Designing a nanobody against an Hpt domain

The target is an Hpt domain-containing protein from Clostridium scindens, and the sequence here may be just one domain of it.

Target sequence: MSVQEFYESIGVNYTDVLRRLGSEKFIEKYLKKMLDDGNYDILRQAVEKGDFPEAFRASHTLKGICLNLGLSTLSESSSMLTEELRDDPDGKKVRELFAKVEDDYKNITEGIRNILL

The binder is a nanobody of 119 residues, numbered sequentially along the chain rather than by an antibody scheme.

Starting sequence: QVQLQESGGGLVQAGGSLRLSCAASGITLSDKALAWYRQTPGKQRERIAIILIGGFIDYVDSVKGRFTISRDDAKNTMYLQMNSLIPEDTAVYYCNLIKLTPRGTKEFWGRGTQVTVSS

Backbone model:
Amino acid sequence: MSVQEFYESIGVNYTDVLRRLGSEKFIEKYLKKMLDDGNYDILRQAVEKGDFPEAFRASHTLKGICLNLGLSTLSESSSMLTEELRDDPDGKKVRELFAKVEDDYKNITEGIRNILL
Amino acid sequence: QVQLQESGGGLVQAGGSLRLSCAASGITLSDKALAWYRQTPGKQRERIAIILIGGFIDYVDSVKGRFTISRDDAKNTMYLQMNSLIPEDTAVYYCNLIKLTPRGTKEFWGRGTQVTVSS
């Protein structure tokens, strides 16, 4: 699967991402860095424990990575979770929003692995 | 009313250094991507350096090792340190601030500052 095919599969205009990030080589490098990033696992564990301050920090970082890369599905779900976690979070709503983040993360990371293999 | 104002350009001898500044008003630099572009007459504007959200930095090969992009969020200012300048670096330099959302981007541009490198 090409980088362009991956972005098209998530409804994102690859030309816009390429213009911002400068080269396909850089995009591939940053996509690989996302696979190695530990913030998703920190977020998952923090939500599981109810450690919402830590969940906020991890979610906010994950959101930033996704915004940089134009990963619109995961950036939207992580943005919604980040806003719930920001002030006085409701644990039930946090778990609902995290379930969406989890689904998007699995789909996105599967797509990234298909580029790199 | 977002405004970006570059400063620090000018004439410099080959081998010299310049530091460009870009002061922002009406928007904060935090949680934004920041870039420097340059343009020579007859060519398309080229992005030469970028700081992404979270601080990841990249450069085009022609400036790597010579130029350093940085930011000072307290002063709401980004910088480009340009060392070991060569005549090929002569261009108008533009700062670019990029507000990213899940559904799109919004870009803001400075007016540009001329850098001229004499041999």

The site is mostly helical, and includes target R20 and L21, the stretch from F26 to K33, and another from H60 to E76. Every structure and every change in binding below is a computer prediction, with nothing measured at the bench. Each step alters the baseline, the best design so far.

Problem: What happens with L52H, in the binder's CDR2?

Solution: The calculation strongly disfavors it. Binder L52 rests against target L21, F26, Y30 and N68, whereas the histidine variant cannot be placed reliably. A polar ring probably suits this largely hydrophobic patch poorly.

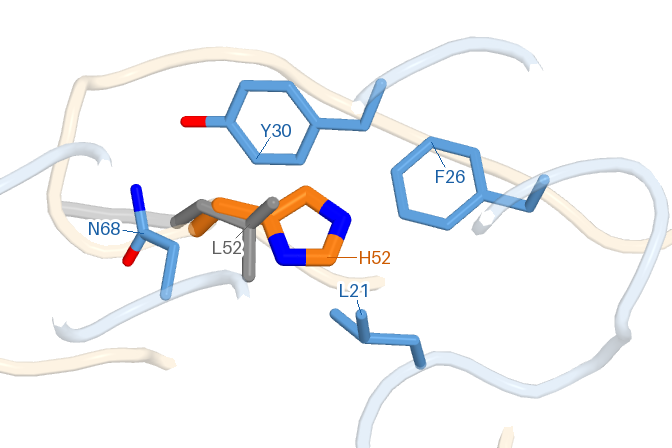
L52H, overlaid on the baseline pose near target L21, F26, Y30 and N68, with the old side chain gray, the new one orange and target residues blue. These views use one predicted model apiece and draw its polar contacts as dashes; the description keeps to bonds found in a majority of the models.

Problem: How does L52I/L100Y, in CDR2 and CDR3, fare?

Solution: The predicted effect is strongly negative, and no trustworthy pose emerges. Isoleucine branches closer to the backbone than leucine, while tyrosine adds bulk where binder L100 meets target R20 and L67. Either could be responsible.

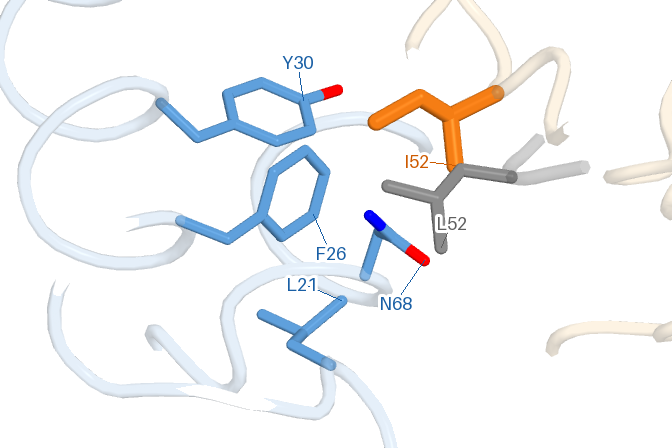
L52I beside target L21, F26, Y30 and N68.

Problem: What does F56D do in CDR2?

Solution: It is favored by the calculation and becomes the baseline. The phenylalanine lay against target F26, Y30 and K33. Aspartate gives up F26 but hydrogen-bonds to Y30 and forms a salt bridge with K33. Pairing the lysine's charge seems worth more than covering it with a ring.

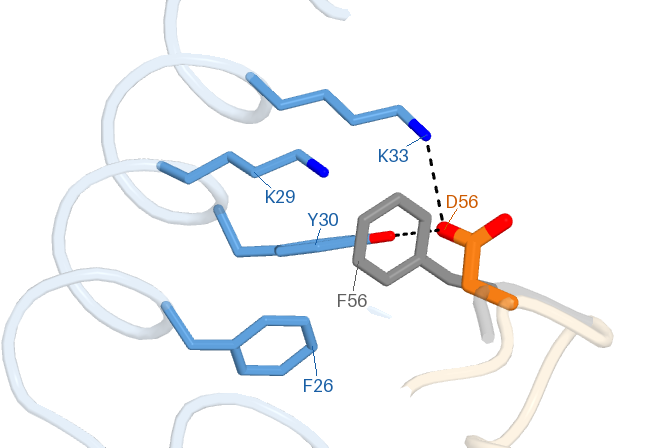
F56D with target F26, K29, Y30 and K33.

Problem: What about L52W in CDR2?

Solution: This change is heavily disfavored. Leucine's contacts with target F26, Y30 and N68 give way to an uncertain pose, perhaps because tryptophan is too large for the space.

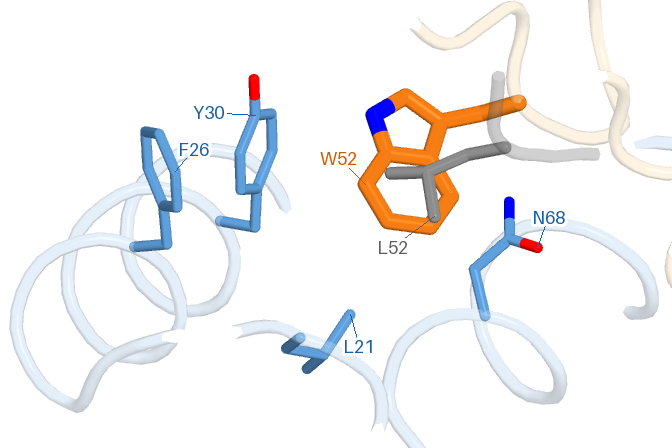
L52W near target L21, F26, Y30 and N68.

Problem: What follows from I53R/D56N, both in CDR2?

Solution: The predicted effect is large and negative, leaving no dependable complex. Binder I53 sat on target G64, L67 and N68, an awkward place for a long, charged arginine, and asparagine lacks the charge that paired binder D56 with target K33. Their effects cannot be separated.

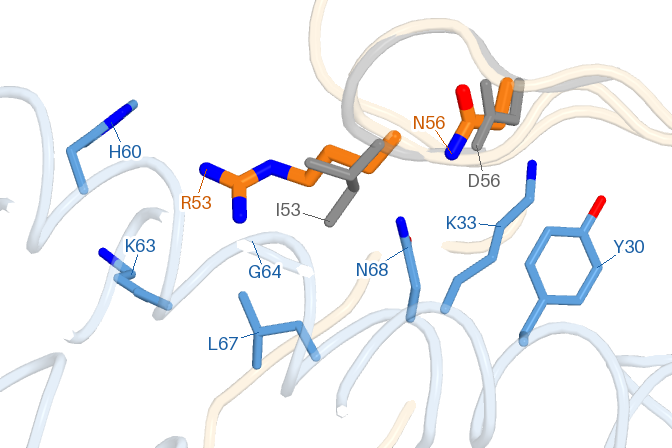
I53R/D56N among target Y30, K33, G64, L67 and N68.

Problem: How does K32N/D58E/T101R, one change in each CDR, compare?

Solution: The calculation favors it, and all three changes carry forward. Binder D58 only leaned on target F26, while the longer glutamate reaches a salt bridge with K29 and a hydrogen bond with Y30. Binder position 32 has no consistent contact before or after, and 101 still just grazes target L67. The glutamate is the likeliest contributor, though it is not tested alone.

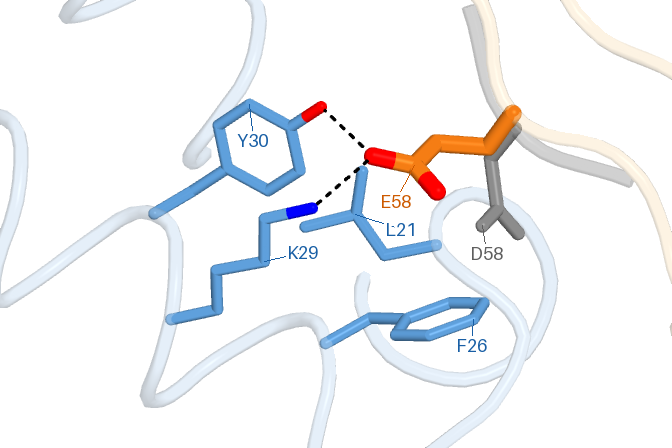
D58E with target L21, F26, K29 and Y30.

Problem: What comes of D56S/L100P, in CDR2 and CDR3?

Solution: It is strongly disfavored, and the model cannot settle on a pose. Serine cannot keep the salt bridge to target K33. Proline replaces the leucine lying on target R20 and L67 and may also reshape CDR3.

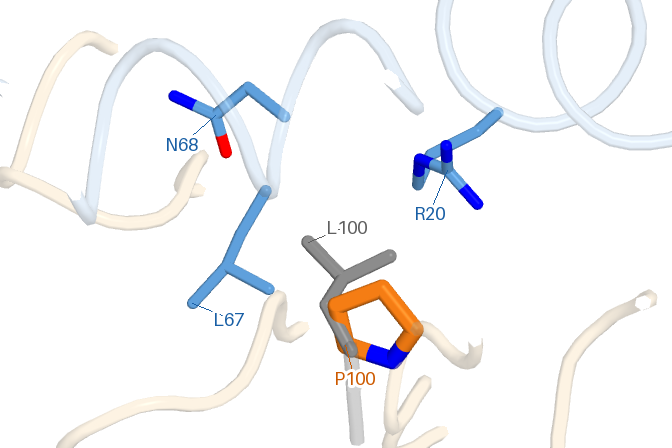
L100P near target R20, L67 and N68.

Problem: Where does L52T, in CDR2, lead?

Solution: To a sharply negative predicted effect, with no reliable placement. Leucine touches target Y30 and N68 in this baseline, and the shorter, more polar threonine probably fills that space poorly.

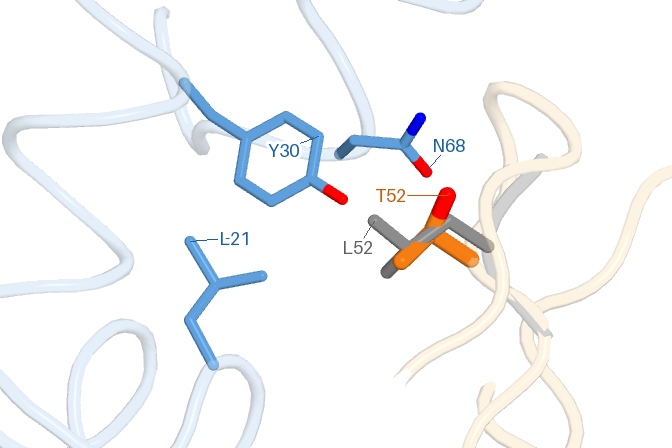
L52T, overlaid on the baseline pose beside target L21, Y30 and N68.

Problem: What does I98L/K106T do in CDR3?

Solution: The predicted effect is positive, so the pair joins the baseline. Binder position 98 loses its contact with target R20, and 106 has no lasting contact either way. Elsewhere, the backbones of binder R101 and G104 gain hydrogen bonds to target R20, and that of P102 to S72. The benefit may come indirectly, from how the loop settles.

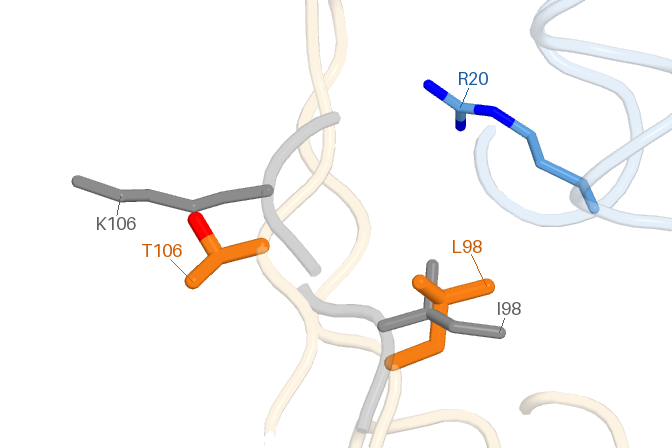
I98L/K106T and target R20.

Problem: How about D31Y/T105H, in CDR1 and CDR3?

Solution: This pair is favored and becomes the baseline. Binder D31 made a hydrogen bond to target H60. Tyrosine lies across H60, K63, G64 and L67 and hydrogen-bonds to the backbone of H60 and G64, plausibly using the room that glycine leaves on the helix. Binder position 105 only brushes target R20, as before. Binder L98 now meets R20, while R101 and G104 lose their bonds to it. Tyrosine looks like the main gain, but the changes come together.

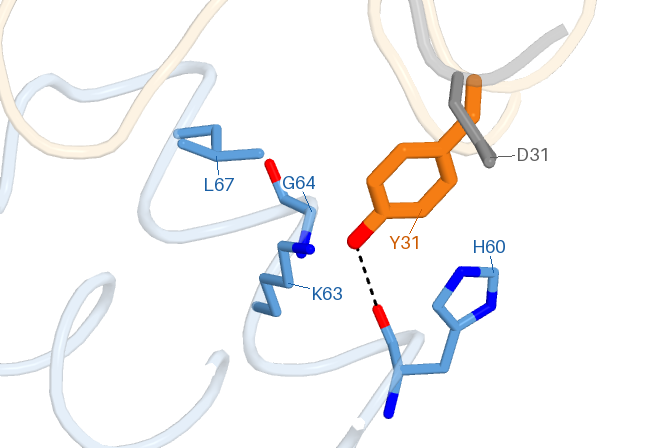
D31Y with target H60, K63, G64 and L67.

Problem: What is the effect of I53L in CDR2?

Solution: The calculation strongly disfavors it. Leucine keeps isoleucine's contacts with target G64, L67 and N68, including the backbone hydrogen bond to N68. However, binder Y31 loses both backbone partners and its contact with target K63. Moving one methyl group may be enough to disturb a neighboring loop.

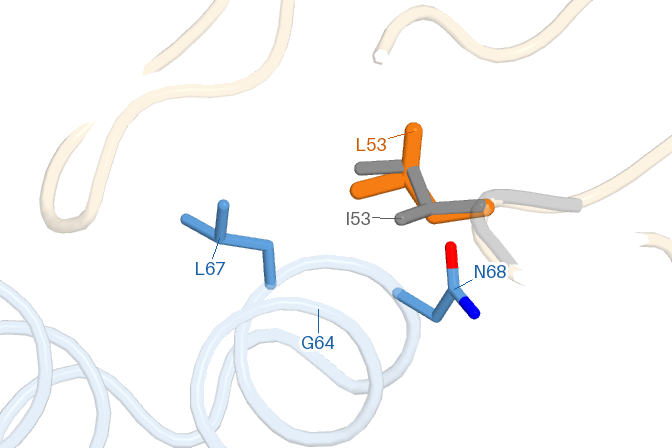
I53L against target G64, L67 and N68.

Problem: And Y31G/I53L, in CDR1 and CDR2?

Solution: The predicted effect is negative. Glycine gives up the tyrosine's contacts with target H60, K63, G64 and L67, while binder position 53 keeps its own. The loss is smaller than with I53L alone, which the contacts do not readily explain.

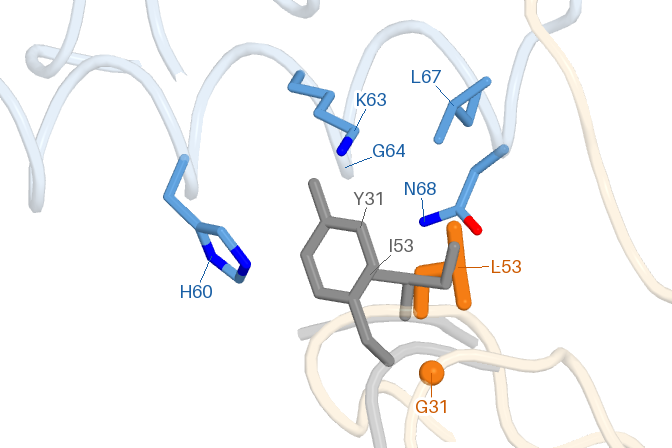
Y31G/I53L near target H60, K63, G64, L67 and N68.

Problem: How does L52F/R103S, in CDR2 and CDR3, turn out?

Solution: It is disfavored by the calculation. Phenylalanine keeps target N68 but trades Y30 for L21. Binder framework residue R47 loses its hydrogen bond to the backbone of target L21, and binder I53 stops resting on N68. Serine also gives up binder R103's contact with target S72 and its salt bridge to E76. A ring can thus be modelled at 52, but either change may account for the loss.

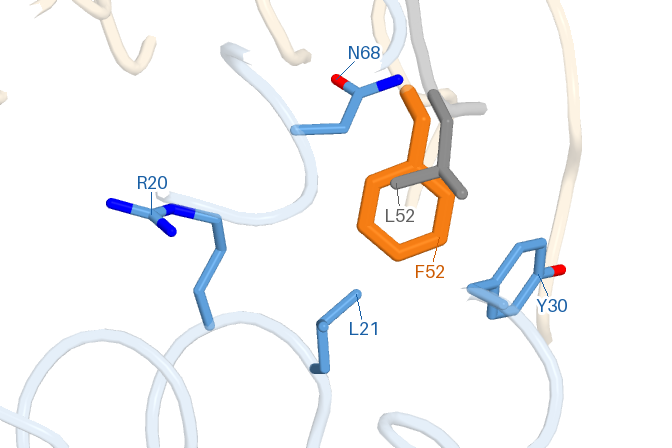
L52F with target R20, L21, Y30 and N68.

Problem: What happens with Y31Q/E58K, in CDR1 and CDR2?

Solution: The predicted effect is strongly negative. Glutamine only skims target H60, where tyrosine spread across the helix. Lysine touches target F26 but loses the bonds to K29 and Y30, and probably repels K29. Hydrogen bonds from binder R47 to target L21 and from binder P102 to target S72 also disappear.

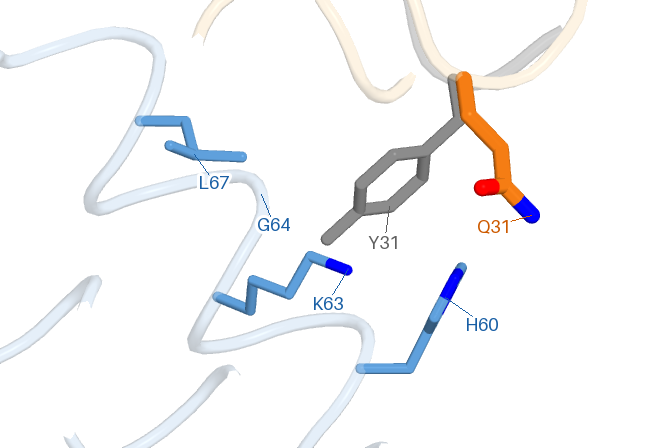
Y31Q beside target H60, K63, G64 and L67.

Problem: What does Y31N/D56W/P102K, spanning all three CDRs, bring?

Solution: It is heavily disfavored. Asparagine retains only a hydrogen bond to target H60. Tryptophan touches Y30, K33, I65 and L69 but forfeits the salt bridge. Lysine keeps only E76 of the proline's partners L67, S72, S75 and E76, and binder R103 loses its own salt bridge. New contacts, including binder L100 with target N68 and G104 with R20, apparently do not compensate.

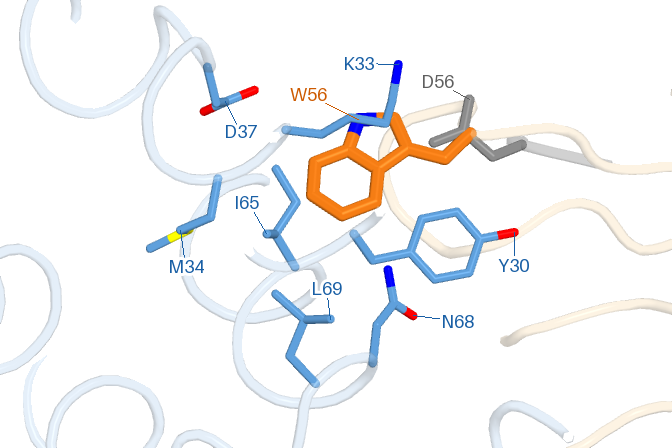
D56W among target Y30, K33, I65 and L69.

Problem: How does Y31F/I57A/P102L, with a change in each CDR, perform?

Solution: The calculation strongly disfavors it, and the pose shifts. Phenylalanine still covers target H60, K63 and L67 but has no hydroxyl for hydrogen bonding. Binder position 57 hardly meets target Y30 in either form, and leucine at 102 moves to G11 and S72. The binder gains contacts with target R19, R20 and L21, but its L100 leaves L67 and its R103 leaves S72 and E76. The missing hydroxyl is only one possible cause.

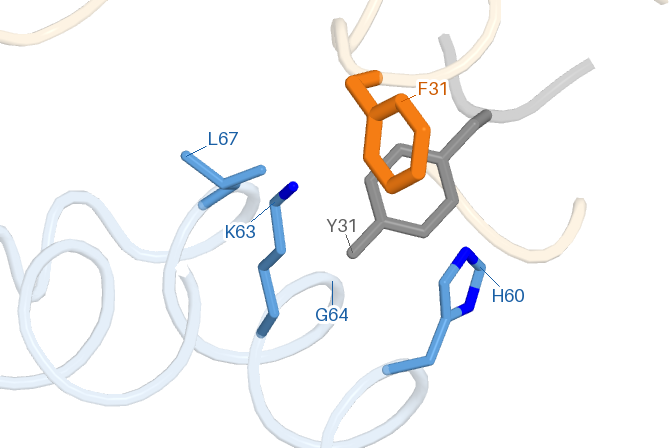
Y31F with target H60, K63, G64 and L67.

The best design comes from step 10 and carries D31Y/K32N/F56D/D58E/I98L/T101R/T105H/K106T. It is predicted to be far better than the start, with a confidently modelled interface.

Final sequence: QVQLQESGGGLVQAGGSLRLSCAASGITLSYNALAWYRQTPGKQRERIAIILIGGDIEYVDSVKGRFTISRDDAKNTMYLQMNSLIPEDTAVYYCNLLKLRPRGHTEFWGRGTQVTVSS

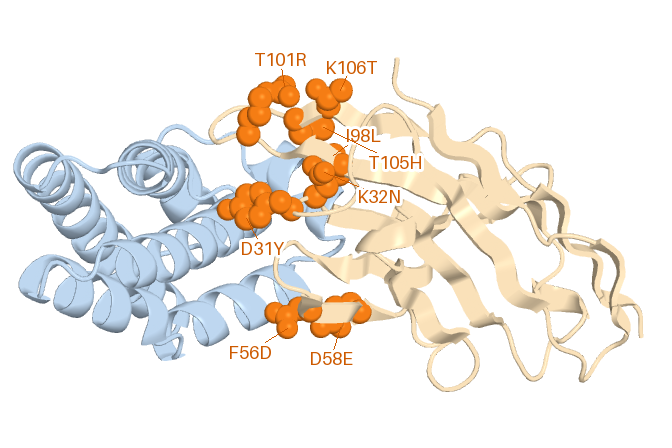
The whole final complex, with the target pale blue, the binder pale orange and side chains that differ from the start as orange spheres.

What does this target want? The predictions favor leucine at binder position 52 and isoleucine at 53, against target Y30, G64, L67 and N68. They favor acids at 56 and 58, facing target K33 and K29, and tyrosine at 31, offering both a ring and a hydroxyl to the helix around H60 and G64. The best model also has binder R47 bonding to the backbone of target R20 and L21, L98 and L100 on R20, P102 near L67 and S75, and R103 paired with E76, although none of these is varied alone.

The predictions argue against replacing 52 or 53, even with a near relative. Designs that remove the acids, the tyrosine or the contacts at 100, 102 and 103 also fare worse, though always with other changes present.